# Editing a helical minibinder against a fish C2 domain

Our target was a C2 domain-containing protein from the Euteleosteomorpha, a large group of bony fishes. The site combined a stretch of strands with neighboring loops, where aromatic and aliphatic side chains lay among many acidic ones.

Here is the target sequence: MASSLPLLLLSLCSLSVAQSQLKLFNLRATGLPSDIFGTTDGYVKVFCGPATLGATSIRHNEANPWWEEEFAYVKAQENDILRLEVHDSDLVFDDLLGVCQRQIKLGTHEYECFLEEGGTLHYTYTLG

And here is the starting binder, 63 residues long: LLHLYIKIKLEQKEQRTKFLVKKFKRIRERHPEIAARDINFESAYQRLLERLKKVIEAKRKLQ

The predicted pose of the binder on its target:
Amino acid sequence: MASSLPLLLLSLCSLSVAQSQLKLFNLRATGLPSDIFGTTDGYVKVFCGPATLGATSIRHNEANPWWEEEFAYVKAQENDILRLEVHDSDLVFDDLLGVCQRQIKLGTHEYECFLEEGGTLHYTYTLG
Amino acid sequence: LLHLYIKIKLEQKEQRTKFLVKKFKRIRERHPEIAARDINFESAYQRLLERLKKVIEAKRKLQ
Repeated sequence: MASSLPLLLLSLCSLSVAQSQLKLFNLRATGLPSDIFGTTDGYVKVFCGPATLGATSIRHNEANPWWEEEFAYVKAQENDILRLEVHDSDLVFDDLLGVCQRQIKLGTHEYECFLEEGGTLHYTYTLG
Repeated sequence: LLHLYIKIKLEQKEQRTKFLVKKFKRIRERHPEIAARDINFESAYQRLLERLKKVIEAKRKLQ
């Protein structure tokens, strides 16, 4: 009767996959700044807790960019710090426009975050 | 042409950053409770101060 050992192993595998997961999406900004050479070439760097999740592509010369990229982090835990950095990339300079930071909570949440250099970042996350 | 671009960008950055520092100083003066409670406001202010310092140093190096 070797059937009980495979069932036990399947149970252990099932327990190991039941984890909360962060999903970050609907990244967009409005009112990003301009100068005489053009409008922001914006991108977003994403962090959760100690982890670097990556960065969006650059939306060149757009005051109101929308980024299709989504980010996931399977090790995310409630109260981890989600940090979003909005950058302006240019030939010589890479400028930080602002930082949006908060503790994540279970469920789906939508936020707006004002950037000190101008504009607003909008984003949605789920944790669950 | 690159040299002129950098000079103009640094001047624009200095003027904008000075304006933003003044704006944030005014908010801190009128609403000191914000700096005490809202770490996002205070960290943004400190980033603006550091940016102004860096821009002034970069302009000096350009000469």

Every structure and every effect on binding that follows was a computed prediction, plausible perhaps, but never measured. In each round, a script edited the running best design, and the variant was compared with it.

## Round 1: I8Y/Q12E

We began on the binder's first helix. I8 rested against the target's F37, while Q12 lay against the target's D35 and hydrogen bonded to both D35 and the backbone of I36. The I8Y/Q12E substitutions greatly reduced predicted affinity, and the starting design stayed in place.

The tyrosine reached I36 as well as F37, but the glutamate lost the hydrogen bonds and put a negative charge beside D35. The binder's K13 also came off the target's F93. Repulsion may have contributed, though we could not separate it from the added bulk at position 8.

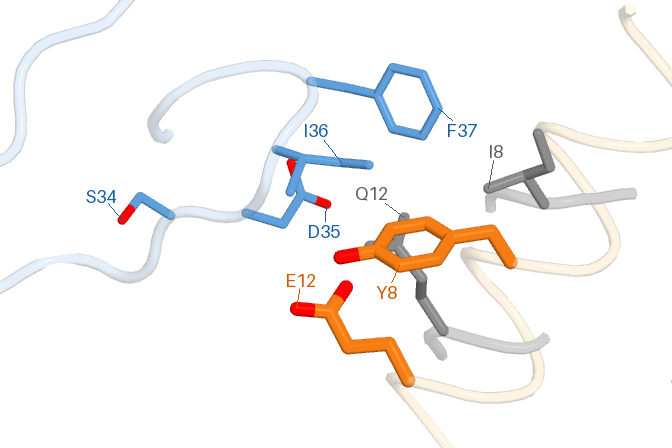
The I8Y/Q12E edits near the target's D35, I36 and F37, with old side chains in gray, new ones in orange and target residues in blue. These views use one predicted model apiece and draw its polar contacts as dashes; the text counts only contacts that most of the models share.

## Round 2: I34R

Next came the binder's second helix, where I34 had no lasting contact with the target. Per the model, binding after I34R moved downward, and the edit was dropped.

The arginine found no steady partner either, so the contacts did not explain the loss.

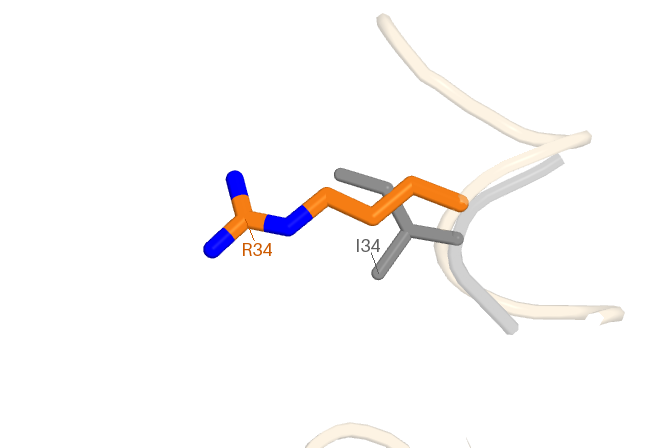
The I34R edit, with no target residue close enough to be drawn.

## Round 3: K13Y/R16H

Now consider two basic residues on the first helix. K13 lay against the target's F93 and formed a salt bridge with D95. R16 formed a salt bridge with the target's E117 and hydrogen bonded to its backbone. Incorporating K13Y/R16H was predicted to reduce affinity sharply.

The variant could not be placed reliably on the target and was discarded. Tyrosine is uncharged and histidine mostly so, which suggested that giving up the charge pairing was costly, though neither edit was tested alone.

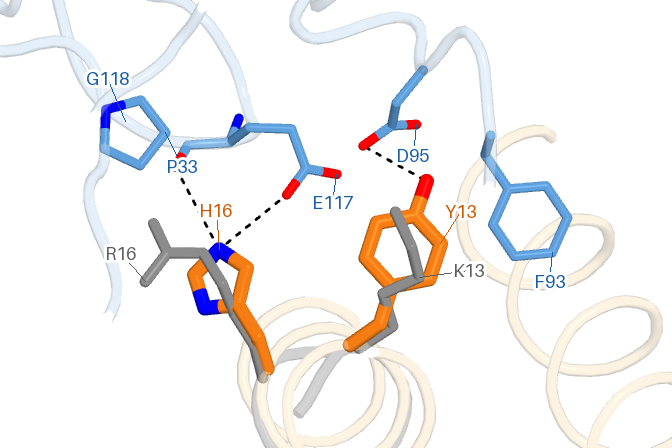
The K13Y/R16H edits near the target's F93, D95 and E117.

## Round 4: Y5N/K9L

Near the start of that helix, Y5 leaned on the target's F37 and hydrogen bonded to D90. K9 touched the target's F37 and F93 while pairing its charge with D35. As far as predicted binding went, Y5N/K9L was strongly detrimental, and we kept the starting design.

Again, no trustworthy bound arrangement emerged. Asparagine lacks tyrosine's broad ring, and leucine can match lysine's greasy stem but not its charged tip. Either loss could have mattered.

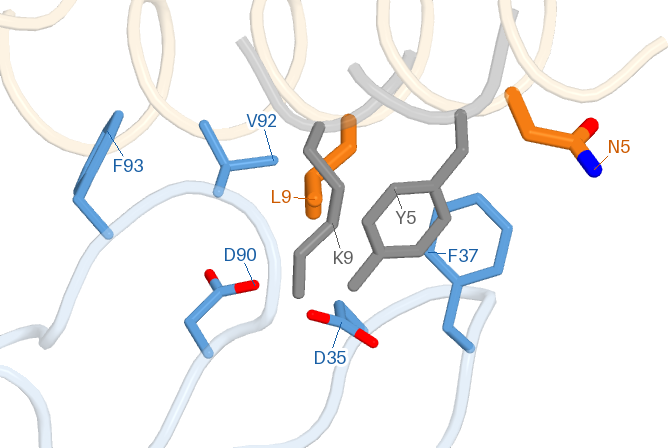
The Y5N/K9L edits near the target's D35, F37, D90 and F93.

## Round 5: I6L/Q12K

The binder's I6 sat against the target's V92, and Q12 held its hydrogen bonds to D35 and the I36 backbone. Once I6L/Q12K was introduced, the design became a much weaker binder in the model, and it was set aside.

You might expect lysine to suit a neighboring aspartate, but K12 only rested on D35, without a salt bridge or the glutamine's hydrogen bonds. L6 still touched V92. Meanwhile, the binder's Y5 lost its bond to D90, and K9 lost D35 and F37. The pair apparently unsettled this whole end of the helix.

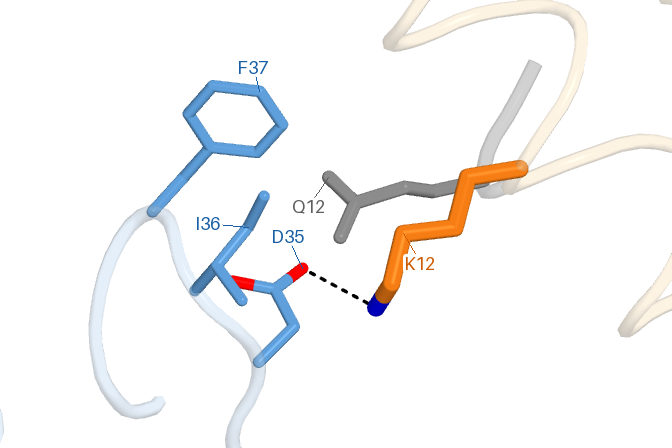
The Q12K edit near the target's D35, I36 and F37.

## Round 6: I39V/R51K

The binder's I39, in a loop, had no steady target contact. R51, on the third helix, lay against the target's D95 and E117 and formed salt bridges with both. The predicted grip of the I39V/R51K variant tightened, and it became the running best.

K51 kept the bridge to E117, gave up D95, and hydrogen bonded to the backbone of the target's L96. V39 stayed out of contact, while the binder's Q12 settled against I36. The more compact lysine may have fitted better, but this round could not divide the credit.

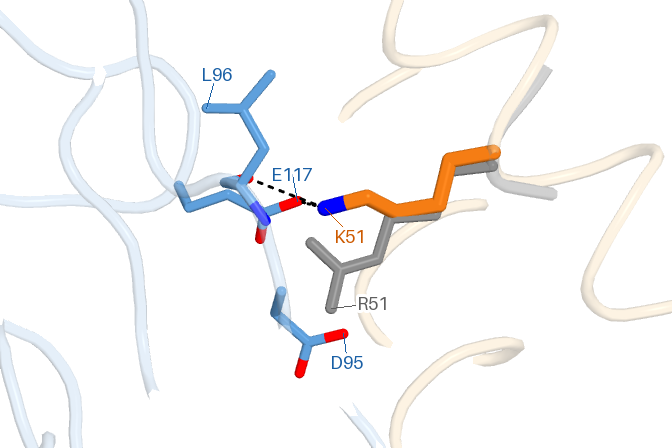
The R51K edit near the target's D95, L96 and E117.

## Round 7: T17S

Back on the first helix, T17 made no sustained contact with the target. The T17S substitution enhanced predicted affinity and was carried forward.

Serine made no such contact either, but its neighbors changed. The binder's I8 gained the target's I36, R16 gained P33, and K13 formed a salt bridge with E117. In exchange, Y5 lost its bond to D90, I6 left V92, and K13 left F93. Removing the branched side chain may have let the helix settle differently.

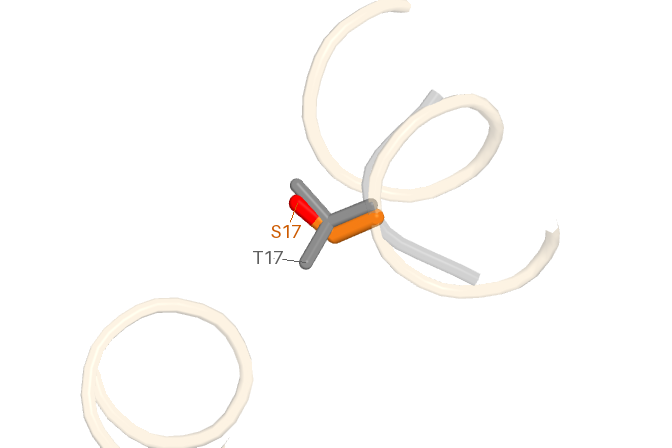
The T17S edit, with the old binder laid onto the new pose and no target residue near enough to be drawn.

## Round 8: Q12R

In this running best, the binder's Q12 nestled against the target's D35 and I36 and hydrogen bonded to the I36 backbone. Per the model, binding after Q12R moved downward, so glutamine stayed.

Arginine only grazed D35, I36 and F37, and the binder's I8 lost I36. A new salt bridge from the binder's K51 to D94 did not compensate. As with lysine earlier, a long basic side chain seemed a poor substitute for glutamine's close fit.

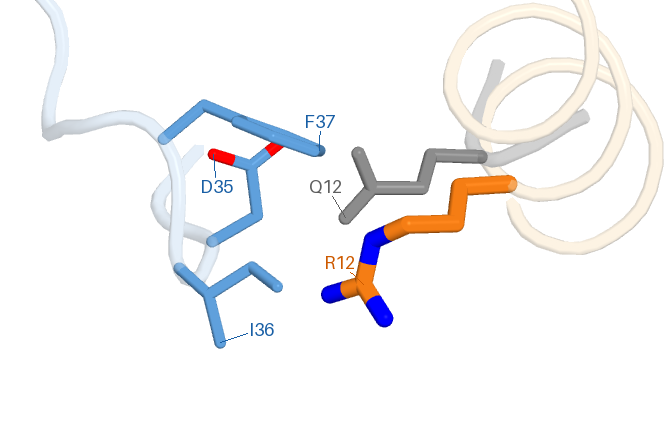
The Q12R edit near the target's D35, I36 and F37.

## Round 9: Y5R/L48K

These edits lay far apart on the binder. Y5 now rested on the target's F37 and V92, and L48, on the third helix, rested on E116. Incorporating Y5R/L48K was expected to reduce affinity severely, and neither edit was kept.

The model found no dependable way to seat the variant. Adding positive charge against an acidic target sounds attractive, but here it cost an aromatic ring and a leucine, whose packing was probably worth more.

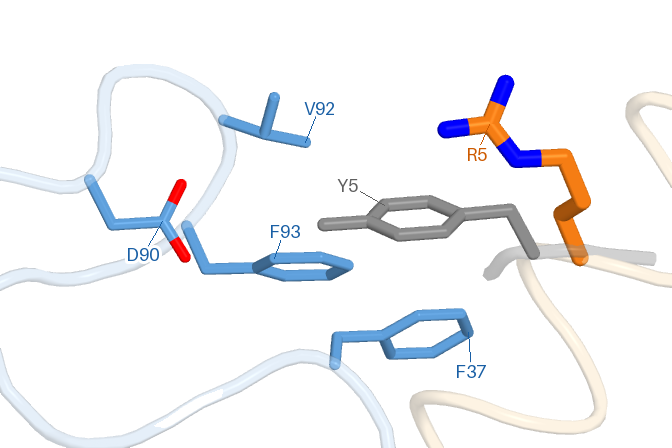
The Y5R edit near the target's F37, D90, V92 and F93, with the variant laid onto the earlier design's pose.

## Round 10: K51R

By now the binder's K51 touched the target's E116 and E117, formed salt bridges with both, and hydrogen bonded to the L96 backbone. As far as modelled binding went, returning to arginine with K51R was detrimental, and lysine remained.

R51 kept L96 and E117 but lost E116. Because this edit came alone, it supported a role for lysine in round 6. The charge was the same, so the likely difference was how well the tip fitted between the glutamates.

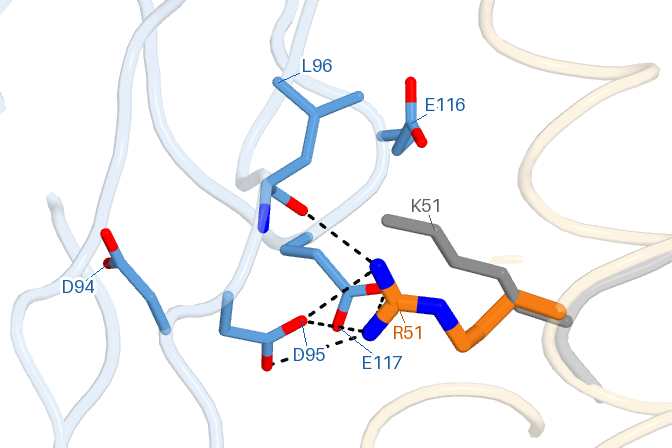
The K51R edit near the target's L96, E116 and E117.

## Round 11: Q12E/Y45F

The binder's Q12 still lay against the target's D35 and I36, bonded to the latter's backbone. Y45, on the third helix, had no regular target contact. Once Q12E/Y45F was introduced, the design became a weaker predicted binder and was rejected.

E12 preserved the packing and the backbone bond but again brought like charge close to D35, while F45 stayed clear of the target. Repulsion was a reasonable suspect, although an indirect effect of Y45F remained possible.

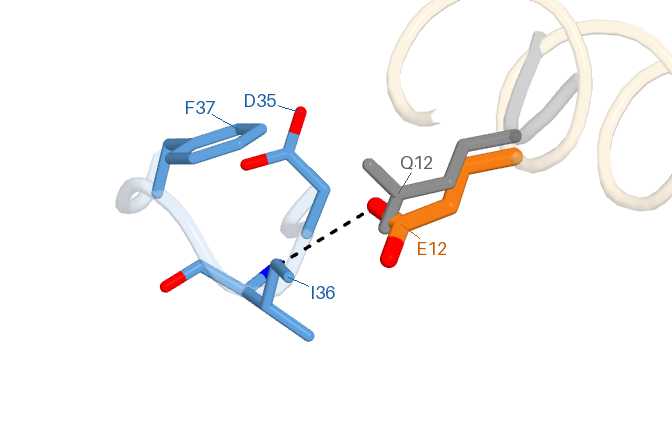
The Q12E edit near the target's D35, I36 and F37.

## Round 12: S17H/F19K

Neither S17 nor F19, both on the binder's first helix, touched the target consistently. The computed grip of the S17H/F19K variant tightened, making it the new running best.

H17 reached the target's E117, lying against it and forming a hydrogen bond, while K19 had no steady partner. Histidine offers a flat ring and a hydrogen bond donor, both suited to glutamate. Since serine had also beaten threonine, the position may have favored an unbranched first side-chain carbon more than small size. Still, F19K could have shared the credit.

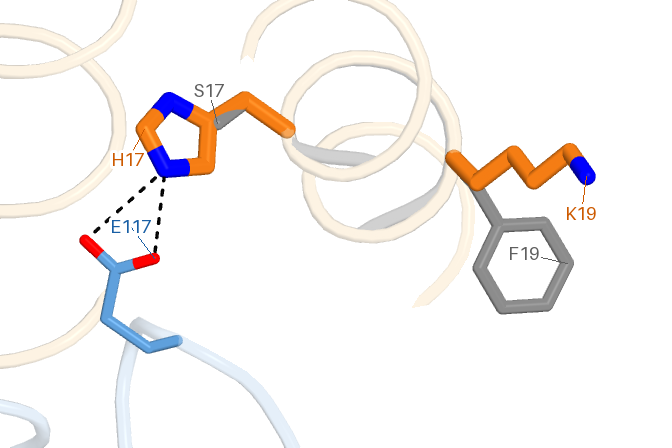
The S17H/F19K edits, shown with the target's E117.

## Round 13: I6L/D38A

At this stage, the binder's I6 only brushed the target's V92 and F93. D38, in a binder loop, lay against the target's C113 and F114 and hydrogen bonded to the F114 backbone. The I6L/D38A substitutions greatly reduced predicted affinity and were discarded.

L6 rested on F93. A38 still touched F114 but lost the hydrogen bond and C113. The binder's N40 also left C113, though it gained a bond to the V99 backbone, and K51 gained packing on E117. Aspartate may have anchored the loop to the target's strand, but I6L had now appeared in two large losses and could not be cleared.

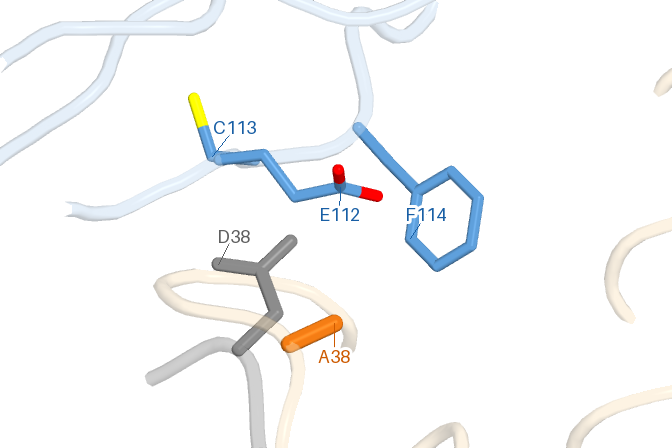
The D38A edit near the target's E112, C113 and F114.

## Round 14: Q12E/R26E

The binder's Q12 retained its packing on the target's D35 and I36 and its backbone bond. R26, further along the first helix, had no steady contact. Per the model, binding after Q12E/R26E moved neither up nor down appreciably, and the running best stood.

E12 kept the packing and lost the hydrogen bond, but this time showed no close charge conflict with D35. E26 did not engage the target. So glutamate could be tolerated, perhaps depending on its surroundings or its partner edit.

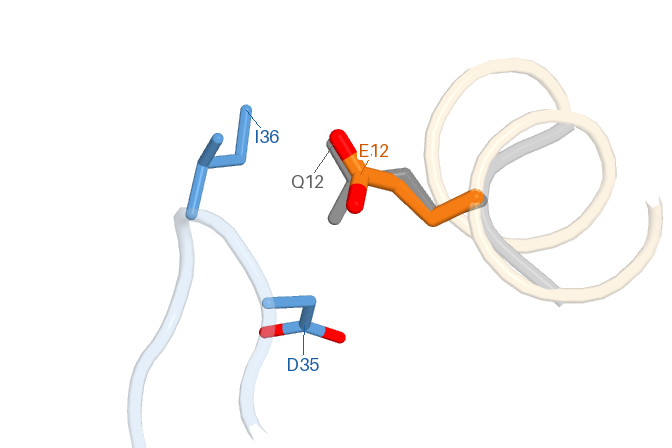
The Q12E edit near the target's D35 and I36.

## Round 15: I34R

Unlike in round 2, the binder's I34 now rested against the target's F114. Incorporating I34R was predicted to leave affinity essentially unaltered, and isoleucine was retained.

Arginine also lay against F114, presumably using its hydrocarbon stem as isoleucine's stand-in. Notice that the same edit had been a predicted loss in the starting design, so context mattered.

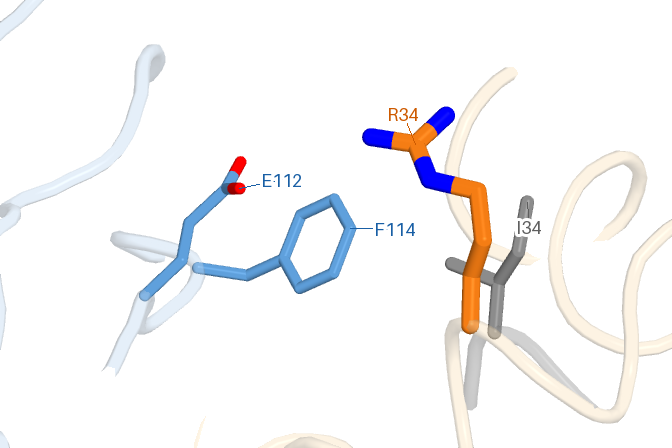
The I34R edit near the target's E112 and F114.

## Round 16: K23Y/I34R

The binder's K23, on the first helix, had no lasting target contact, while I34 lay on the target's F114. As far as predicted binding went, K23Y/I34R was about neutral, and it was not adopted.

Both Y23 and R34 touched F114, but the binder's L48 lost E116. The added aromatic contact may simply have been offset by that loss.

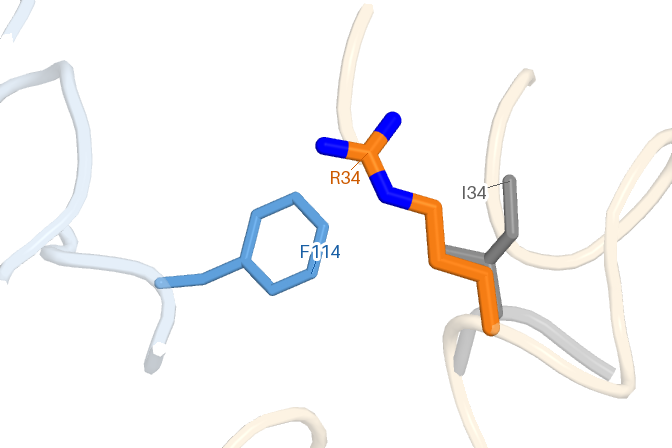
The I34R edit beside the target's F114.

## What the predictions favored

The best design overall came from round 12. It carried T17H/F19K/I39V/R51K and was predicted to bind far better than the start, with a confidently modelled interface.

Here is its sequence: LLHLYIKIKLEQKEQRHKKLVKKFKRIRERHPEIAARDVNFESAYQRLLEKLKKVIEAKRKLQ

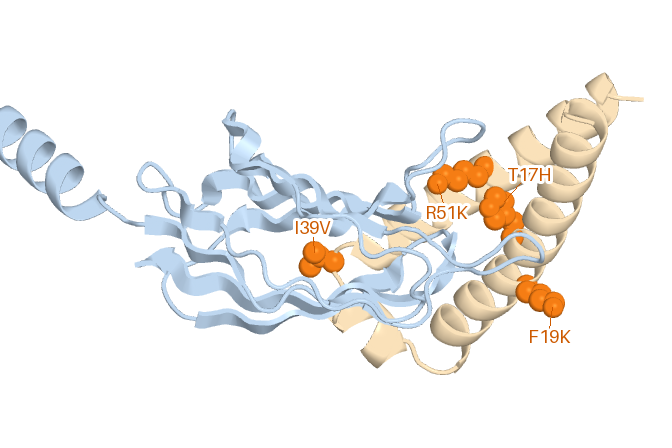
The whole final complex, with the target in pale blue, the binder in pale orange and side chains that differ from the start as orange spheres.

So what did this target want? At its loops, the predictions favored hydrophobic side chains at binder positions 5, 8 and 10, covering the target's I36, F37, V92 and F93. Among them, K9 supplied both a greasy stem and a charge for the target's D35 and D90. Glutamine was the safest choice at position 12, where it bonded to the I36 backbone.

Around the target's E116 and E117, they favored the binder's basic K13, R16, R47 and K51, with H17 as a hydrogen bond partner and L20, A44 and L48 providing packing. Along the strands, the binder's F24, I27, I34 and F41 gathered around the target's F114, while D38 and N40 bonded to the backbone at F114 and Q101. Many of these residues were never edited, so their roles rested on modelled contacts alone.

The predictions argued against arginine at position 51 and long basic side chains at 12, where glutamate never brought a gain either. With the caution due to paired edits, they also discouraged removing the ring at 5, the positive charges at 9, 13 and 16, or the aspartate at 38, and replacing I6 with leucine or L48 with lysine. Acidic as this site was, positive charge appeared useful only where the side chain also fitted.